Designing a minibinder against an HTH TetR-type domain-containing protein

A phenylalanine on one of the target's helices stands out in this binding site, an aromatic ring among leucines and isoleucines, with charged and polar residues farther out. The target is an HTH TetR-type domain-containing protein, possibly a single domain of it, and the binder is an 82-residue minibinder with three helices. All structures here are computed, and the effect of each sequence change is likewise inferred from prediction rather than measured.

Target sequence: MPDLDALPLRERKKIQTGLRIFRTAIRLFTERDFDQVSVAEIAAAAEVSKMTVFNYFPSKEDLVMGPMEQHLDEPARVVRERAPGTSAVVALREHFTAALERFDPASGLNDDGTVLDVVRLIHRTPALALRATHGYDRVASSLLAAELLAQDPAHDELTARVATAQLLSARVALITGNHRRMLAGERAADALPAALDEARRAFALLEHGLGDYCAAVAAPASDGAGAA

Starting binder: GPSVLHLMYQGYFFKKWIDKMKKALESIPPELIDPEDLEEFNRLVEEFDRYMRNHEYDKLEDILNKIIDKFREIIRKAKEKQ

In silico complex, binder last:
Amino acid sequence: MPDLDALPLRERKKIQTGLRIFRTAIRLFTERDFDQVSVAEIAAAAEVSKMTVFNYFPSKEDLVMGPMEQHLDEPARVVRERAPGTSAVVALREHFTAALERFDPASGLNDDGTVLDVVRLIHRTPALALRATHGYDRVASSLLAAELLAQDPAHDELTARVATAQLLSARVALITGNHRRMLAGERAADALPAALDEARRAFALLEHGLGDYCAAVAAPASDGAGAA
Amino acid sequence: GPSVLHLMYQGYFFKKWIDKMKKALESIPPELIDPEDLEEFNRLVEEFDRYMRNHEYDKLEDILNKIIDKFREIIRKAKEKQ
Repeated sequence: MPDLDALPLRERKKIQTGLRIFRTAIRLFTERDFDQVSVAEIAAAAEVSKMTVFNYFPSKEDLVMGPMEQHLDEPARVVRERAPGTSAVVALREHFTAALERFDPASGLNDDGTVLDVVRLIHRTPALALRATHGYDRVASSLLAAELLAQDPAHDELTARVATAQLLSARVALITGNHRRMLAGERAADALPAALDEARRAFALLEHGLGDYCAAVAAPASDGAGAA
Repeated sequence: GPSVLHLMYQGYFFKKWIDKMKKALESIPPELIDPEDLEEFNRLVEEFDRYMRNHEYDKLEDILNKIIDKFREIIRKAKEKQ
């Protein structure tokens, strides 16, 4: 029988090792570019084996992208959990606006030095930029389109796919613009009014075409007051 | 203090740890686990997942510690019944 009492100590030590591997990797990538640093060099610098690095991060790209990819379902979840009577466009606008106001890295409006090191690394590294794009094109798109179709079955699969493309492309345009501001040296707090204006304008373009999508079919189980 | 990126990666590893605790509990005969303890464990995990989804990374360590404490209590009680 495994010693379950030792699990917390073993896992805390594993977390400390994983964080050391991550910090070492980001430092080396920042100093020498992603393509110029091997996993073997990261392992040596972190004082672990190459196999140990792969146990924590299945690929070299995972050292940068892994935690960020934990949120690819977020647009679908926002739509699913929206307040009754709220359209998909409004729900996603409000969610993005709130992320801007708290300077969430996912909004692109974050000026923490280590966050900017990763943003810079992704933007200058074709393999990482392609992986970020592929995650959106395959995973986030599939999940959001399925959710839109489930939430508003009066619209067909084509409409759900087009709405998804519009919503996700608007988010990408806003995030990318915010990244450019931060990489240019703007402070997130100073850029916030412009970022909010840009978000409102971008979602306004979508509201003219998608305004009531999902508004009439809010999930009845989310309200304990006995929805109709 | 710890950077936002550090807290994000820490949360990623905390989630993997929680999954291991869930698997460990599945290895215990159900008759040895108090249903109310398991219900509370699951409620705490749901709270952790909510913090992750809402990007509240600074709250993850405190809730993880509560999850660990409940896990240890379940293991202790199961050993006493065995």

Each mutant is compared with the parent sequence, meaning the best design up to that point. Swaps always refer to the binder.

1. Problem: How does F71Y, in helix 3, fare against the starting design? Solution: The calculation finds essentially no difference. Binder Phe71 rests on target Leu7, whereas the tyrosine lies against target Pro8 and hydrogen-bonds to the backbone of Leu4. The new bond seems only to offset the contact given up, and the parent sequence stays.

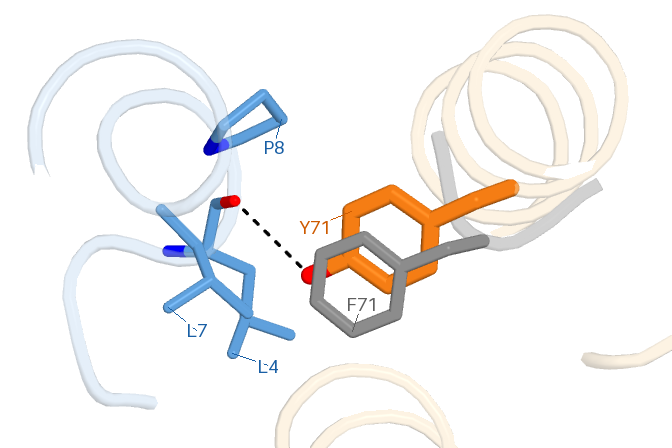
F71Y is shown near target Leu4, Leu7 and Pro8, with the old side chain gray, the new one orange and the target's residues blue. Throughout, dashed lines are the polar contacts of just the one model drawn; the text follows the consensus of the predictions, so the two can differ.

2. Problem: What does L5D do at the start of helix 1? Solution: It brings a large predicted loss. Binder Leu5 nestles against target Phe22, Thr114 and Val118, but with aspartate the binder cannot be placed reliably. A short, charged side chain is probably costly to bury in this largely nonpolar patch. Leucine is retained.

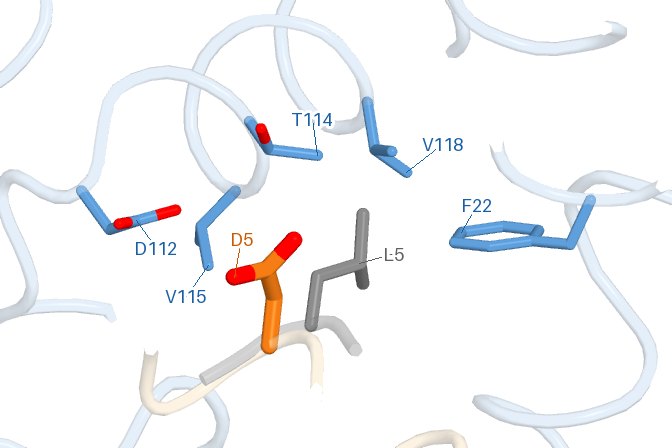
L5D is shown with target Phe22, Thr114, Val115 and Val118.

3. Problem: What follows from W17D+K20I+Y57Q+F71Y, spread over helices 1 and 3? Solution: This mutant is disfavored by the calculation and is dropped. Binder Trp17 covers target Pro8, Glu11, Arg12 and Ile15; aspartate reaches only Glu11 and Ile15, placing negative charge beside Glu11. Binder Ile20 touches target Leu7 and Glu11 but gives up lysine's salt bridge to the latter. Binder Gln57 loses the hydrogen bond to target His71, while Tyr71 behaves as in mutant 1. Charge repulsion and the missing polar bonds are plausible causes, but their shares cannot be separated.

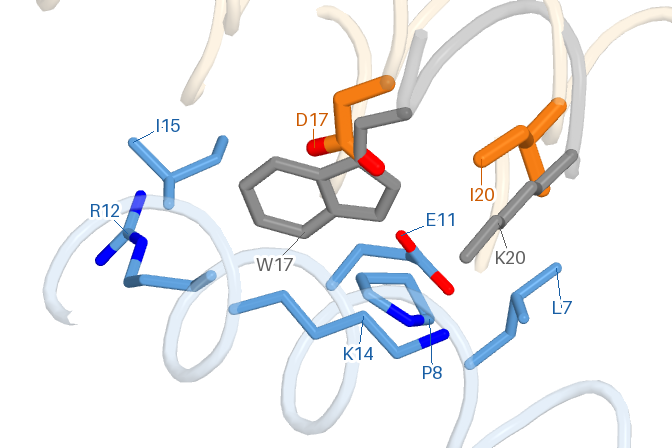
W17D and K20I are shown with target Leu7, Pro8, Glu11, Arg12, Lys14 and Ile15.

4. Problem: How does the calculation judge Y9M, in helix 1? Solution: The swap gives a predicted gain. Binder Tyr9 lies against target Phe22 and Pro67 and hydrogen-bonds to the backbone of Leu63 and Val64. Methionine forgoes that bonding, keeps Phe22 and Pro67, and adds target Leu19 and Phe57. Binder Leu5 and Met8 also settle onto target Pro67. A flexible nonpolar chain apparently fits this pocket better than a rigid ring. Y9M enters the parent sequence.

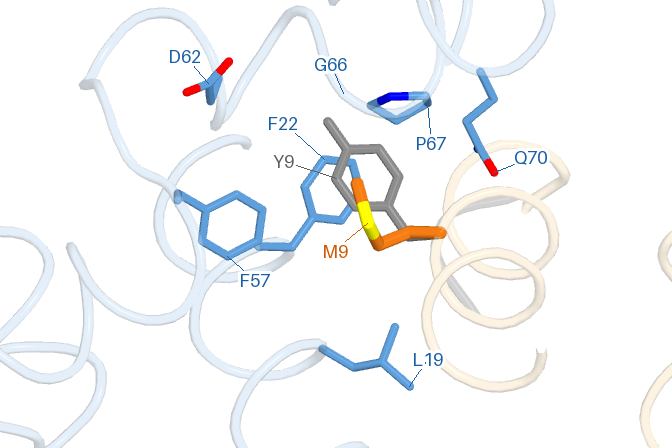
Y9M is shown among target Leu19, Phe22, Phe57 and Pro67.

5. Problem: What is the effect of Y57F, at the start of helix 3? Solution: A predicted loss results, so tyrosine stays. The hydroxyl of binder Tyr57 hydrogen-bonds to target His71, and without it the ring finds no lasting contact. Binder Arg53 also loses a backbone hydrogen bond with target Arg77. Because only the hydroxyl is removed, its bond probably helps secure this edge of the interface.

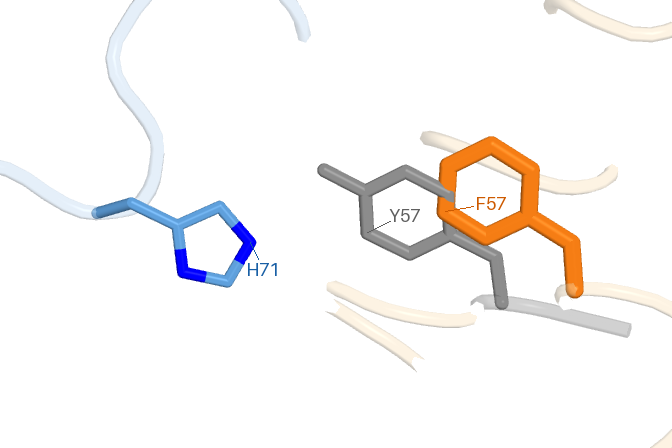
Y57F is shown beside target His71.

6. Problem: How does F71Y perform in helix 3 now that the binder carries Met9? Solution: Again the prediction is about level. The tyrosine leaves target Leu7 for Pro8 and a hydrogen bond to the Leu4 backbone, as before. Either aromatic ring seems acceptable here, and the parent sequence keeps phenylalanine.

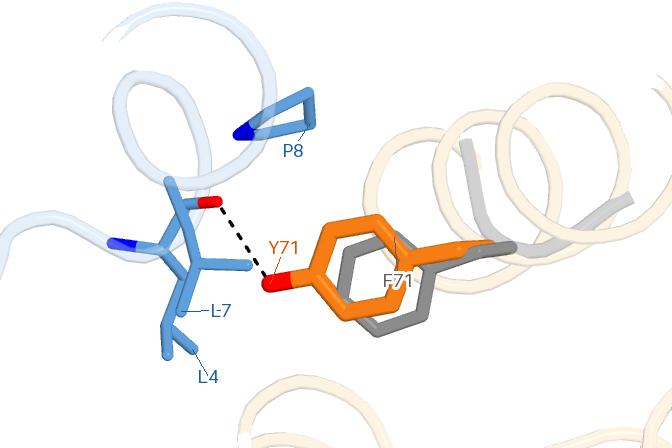
F71Y is shown with target Leu4, Leu7 and Pro8.

7. Problem: What happens with Y12I, in helix 1? Solution: The calculation favors it. Binder Tyr12 contacts only target Gln70 in the parent sequence, while isoleucine touches both Gln70 and Pro67. The compact, branched side chain may sit more snugly against the proline, enough to outweigh a lost backbone hydrogen bond from binder Met8 to target Gln70. This mutant becomes the parent sequence.

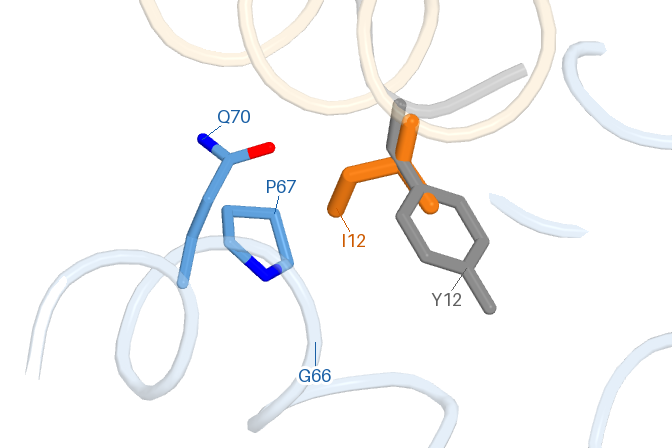
Y12I is shown with target Gly66, Pro67 and Gln70.

8. Problem: How does M9F, in helix 1, compare with the parent sequence? Solution: It is strongly disfavored by the calculation. Phenylalanine keeps methionine's contacts with target Phe22, Phe57 and Pro67 but misses Leu19, and binder Leu5 comes away from target Phe22 and Pro67. Since tyrosine also trails methionine here, the pocket seems to prefer flexibility to an aromatic ring, and phenylalanine lacks even tyrosine's hydrogen bonding. Met9 remains.

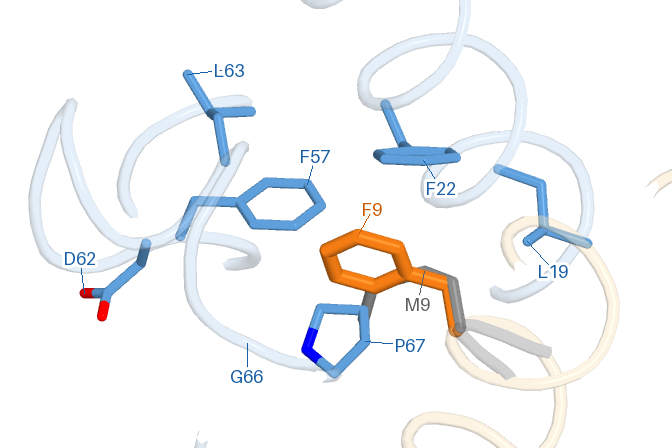
M9F is shown among target Leu19, Phe22, Phe57 and Pro67.

9. Problem: What comes of I75V, in helix 3? Solution: No appreciable change is predicted. Both side chains rest on target Leu4, and binder Phe71 picks up target Pro8. The extra carbon of isoleucine appears to matter little, and the swap is not kept.

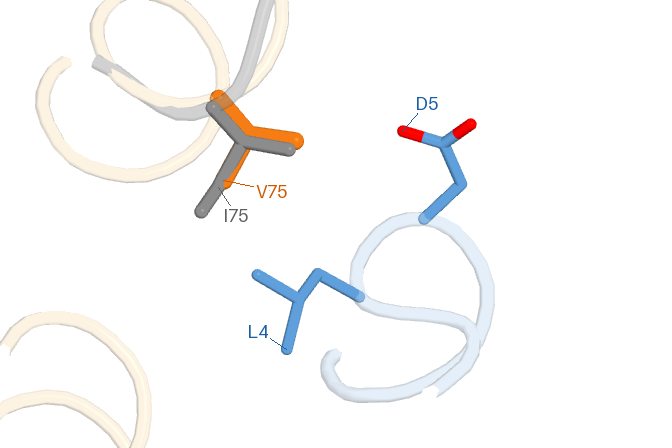
I75V is shown near target Leu4 and Asp5.

10. Problem: What is predicted for H6F+W17L+S27T+K81R, three swaps in helix 1 and one in helix 3? Solution: Together they yield a predicted gain. Binder His6 touches target Leu19, whereas phenylalanine lies against Phe22, Arg23 and Thr114. Binder Leu17 keeps tryptophan's contacts with target Glu11, Arg12 and Ile15 but releases Pro8. Binder Thr27 only grazes target Leu4, and position 81 stays clear of the target. Binder Ser3 also gains a hydrogen bond to target Asp112. Added nonpolar burial around target Phe22 is a reasonable explanation, although no swap is tested alone. All four pass into the parent sequence.

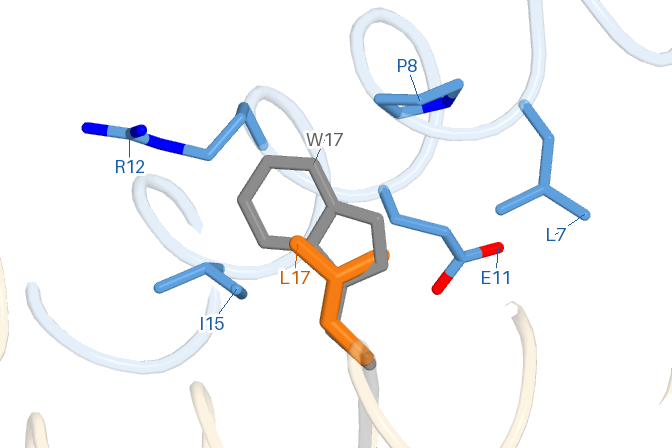
W17L is shown with target Pro8, Glu11, Arg12 and Ile15.

11. Problem: How does M21F, in helix 1, turn out? Solution: The calculation rates it about equal to the parent sequence, which is retained. Binder Met21 brushes target Leu7 and Pro8, and phenylalanine presses on both more fully, while binder Ile28 loses target Met1. Extra contact with this end of the target need not improve predicted binding.

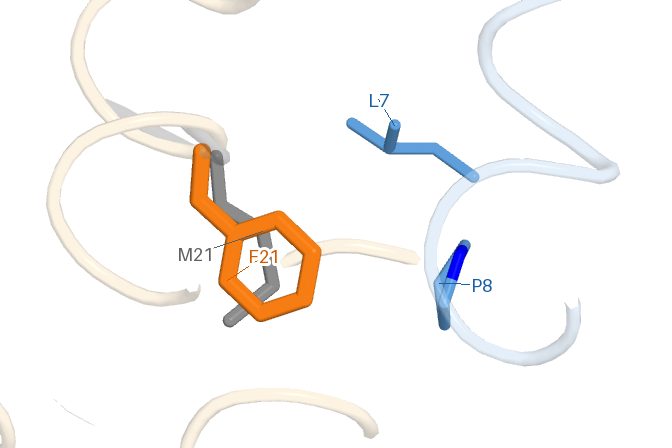
M21F is shown beside target Leu7 and Pro8.

12. Problem: What does M52T do in helix 2? Solution: The outcome is neutral, and the swap is set aside. Methionine and threonine both merely skim target Gln70 and His71, so this peripheral position probably has little to lose from a smaller, more polar side chain.

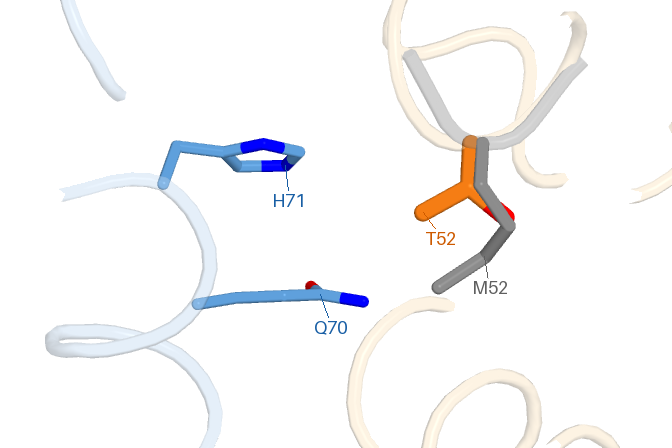
M52T is shown near target Gln70 and His71.

13. Problem: How does F14Y+L17I+Y57E+F71E, in helices 1 and 3, fare? Solution: The set produces a predicted loss and is not carried forward. Binder Tyr14 stays on target Ile15, as phenylalanine does. Binder Ile17 also keeps Ile15 but trades target Glu11 and Arg12 for Leu7. Neither new glutamate holds a contact, so position 57 loses its bond to target His71 and position 71 leaves target Leu4 and Pro8. The binder shifts, and its Lys20 loses the salt bridge to target Glu11. Removing Tyr57 fits the result of mutant 5, but the other swaps may contribute.

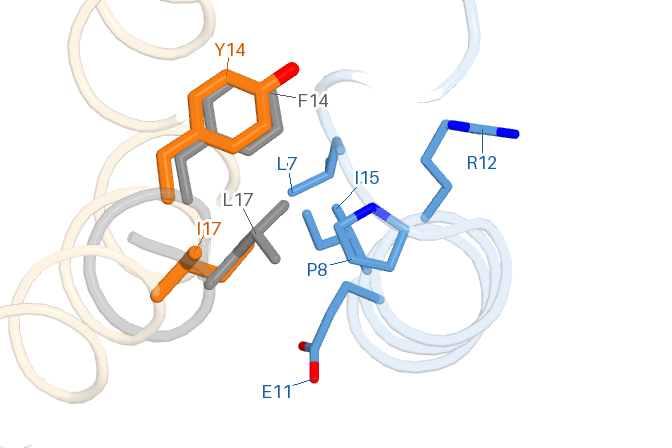
L17I and F14Y are shown with target Leu7, Glu11, Arg12 and Ile15.

14. Problem: What is the result of M52H, in helix 2? Solution: The prediction hardly moves. Unlike the glancing methionine, histidine sits against target Gln70 and His71 and hydrogen-bonds to Gln70. These contacts do not explain the flat result, though an exposed hydrogen bond may simply replace one to water. Met52 stays.

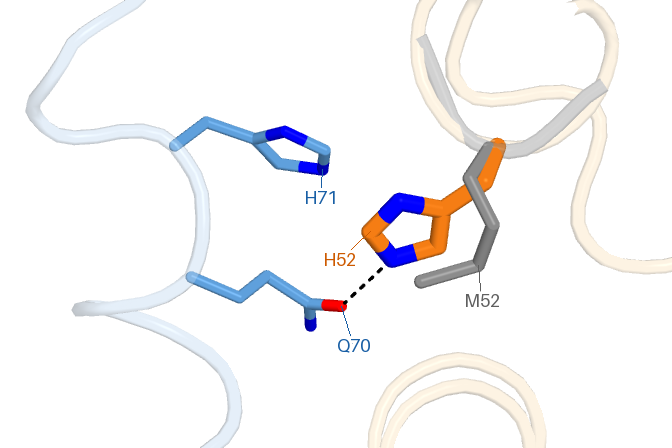
M52H is shown beside target Gln70 and His71.

15. Problem: How does K79M, late in helix 3, compare? Solution: Neither a gain nor a loss is predicted. Binder Lys79 touches target Met1 and forms a salt bridge with Asp5; methionine keeps Met1 and exchanges the bridge for contact with Pro2. Binder Arg72 gains a hydrogen bond to the backbone of target Asp5, which may compensate. The parent sequence is unchanged.

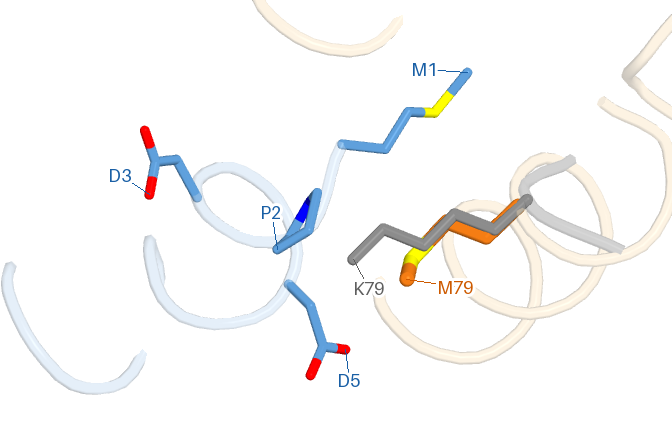
K79M is shown with target Met1, Pro2 and Asp5.

16. Problem: What follows from F13K, in helix 1? Solution: The calculation disfavors this mutant. Binder Phe13 spans target Ile15, Gly18, Leu19 and Tyr56, while lysine reaches only Ile15, and binder Met9 loses target Phe57. A broad ring probably fills the space over the glycine in a way that a slender, charged chain cannot. Phe13 is kept.

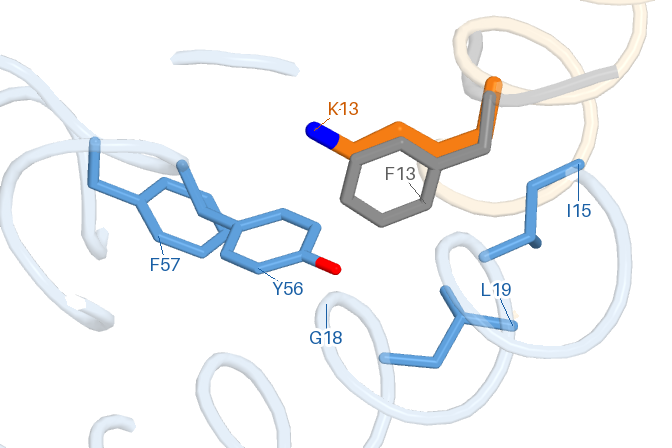
F13K is shown among target Ile15, Gly18, Leu19, Tyr56 and Phe57.

The best design overall is mutant 10, which carries H6F+Y9M+Y12I+W17L+S27T+K81R. It shows a large predicted gain over the start, and its modelled interface is confident.

Final binder: GPSVLFLMMQGIFFKKLIDKMKKALETIPPELIDPEDLEEFNRLVEEFDRYMRNHEYDKLEDILNKIIDKFREIIRKAKERQ

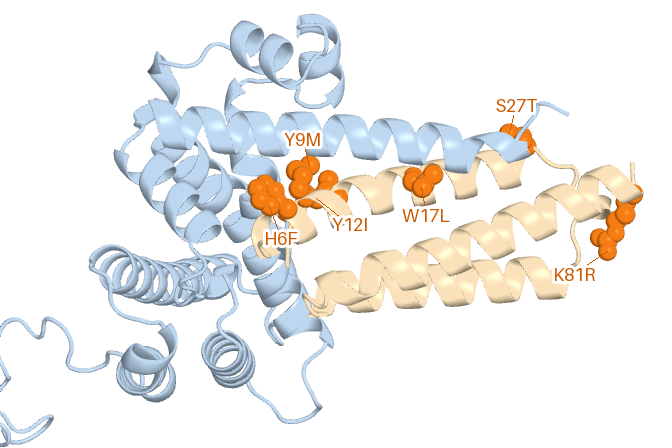
The whole final complex is shown with the target pale blue, the binder pale orange and the side chains that differ from the start as orange spheres.

The predictions favor a binder whose first helix lays nonpolar side chains along target Ile15, Leu19, Phe22 and Pro67. That means leucine at binder position 5, flexible methionine at 9, compact isoleucine at 12 and phenylalanine at 13. Phe6 and Leu17 suit the same face, although their support comes only from a combined mutant. At the edge, the calculation prefers binder Tyr57, whose hydroxyl reaches target His71. Binder positions 21, 52, 71, 75 and 79 tolerate the single swaps tried, and new contacts there bring no predicted gain. The changes to avoid are aspartate at 5, lysine at 13, an aromatic ring at 9 and removal of the hydroxyl at 57; acidic residues at 17 and 71 are also suspect, though tested only in combination.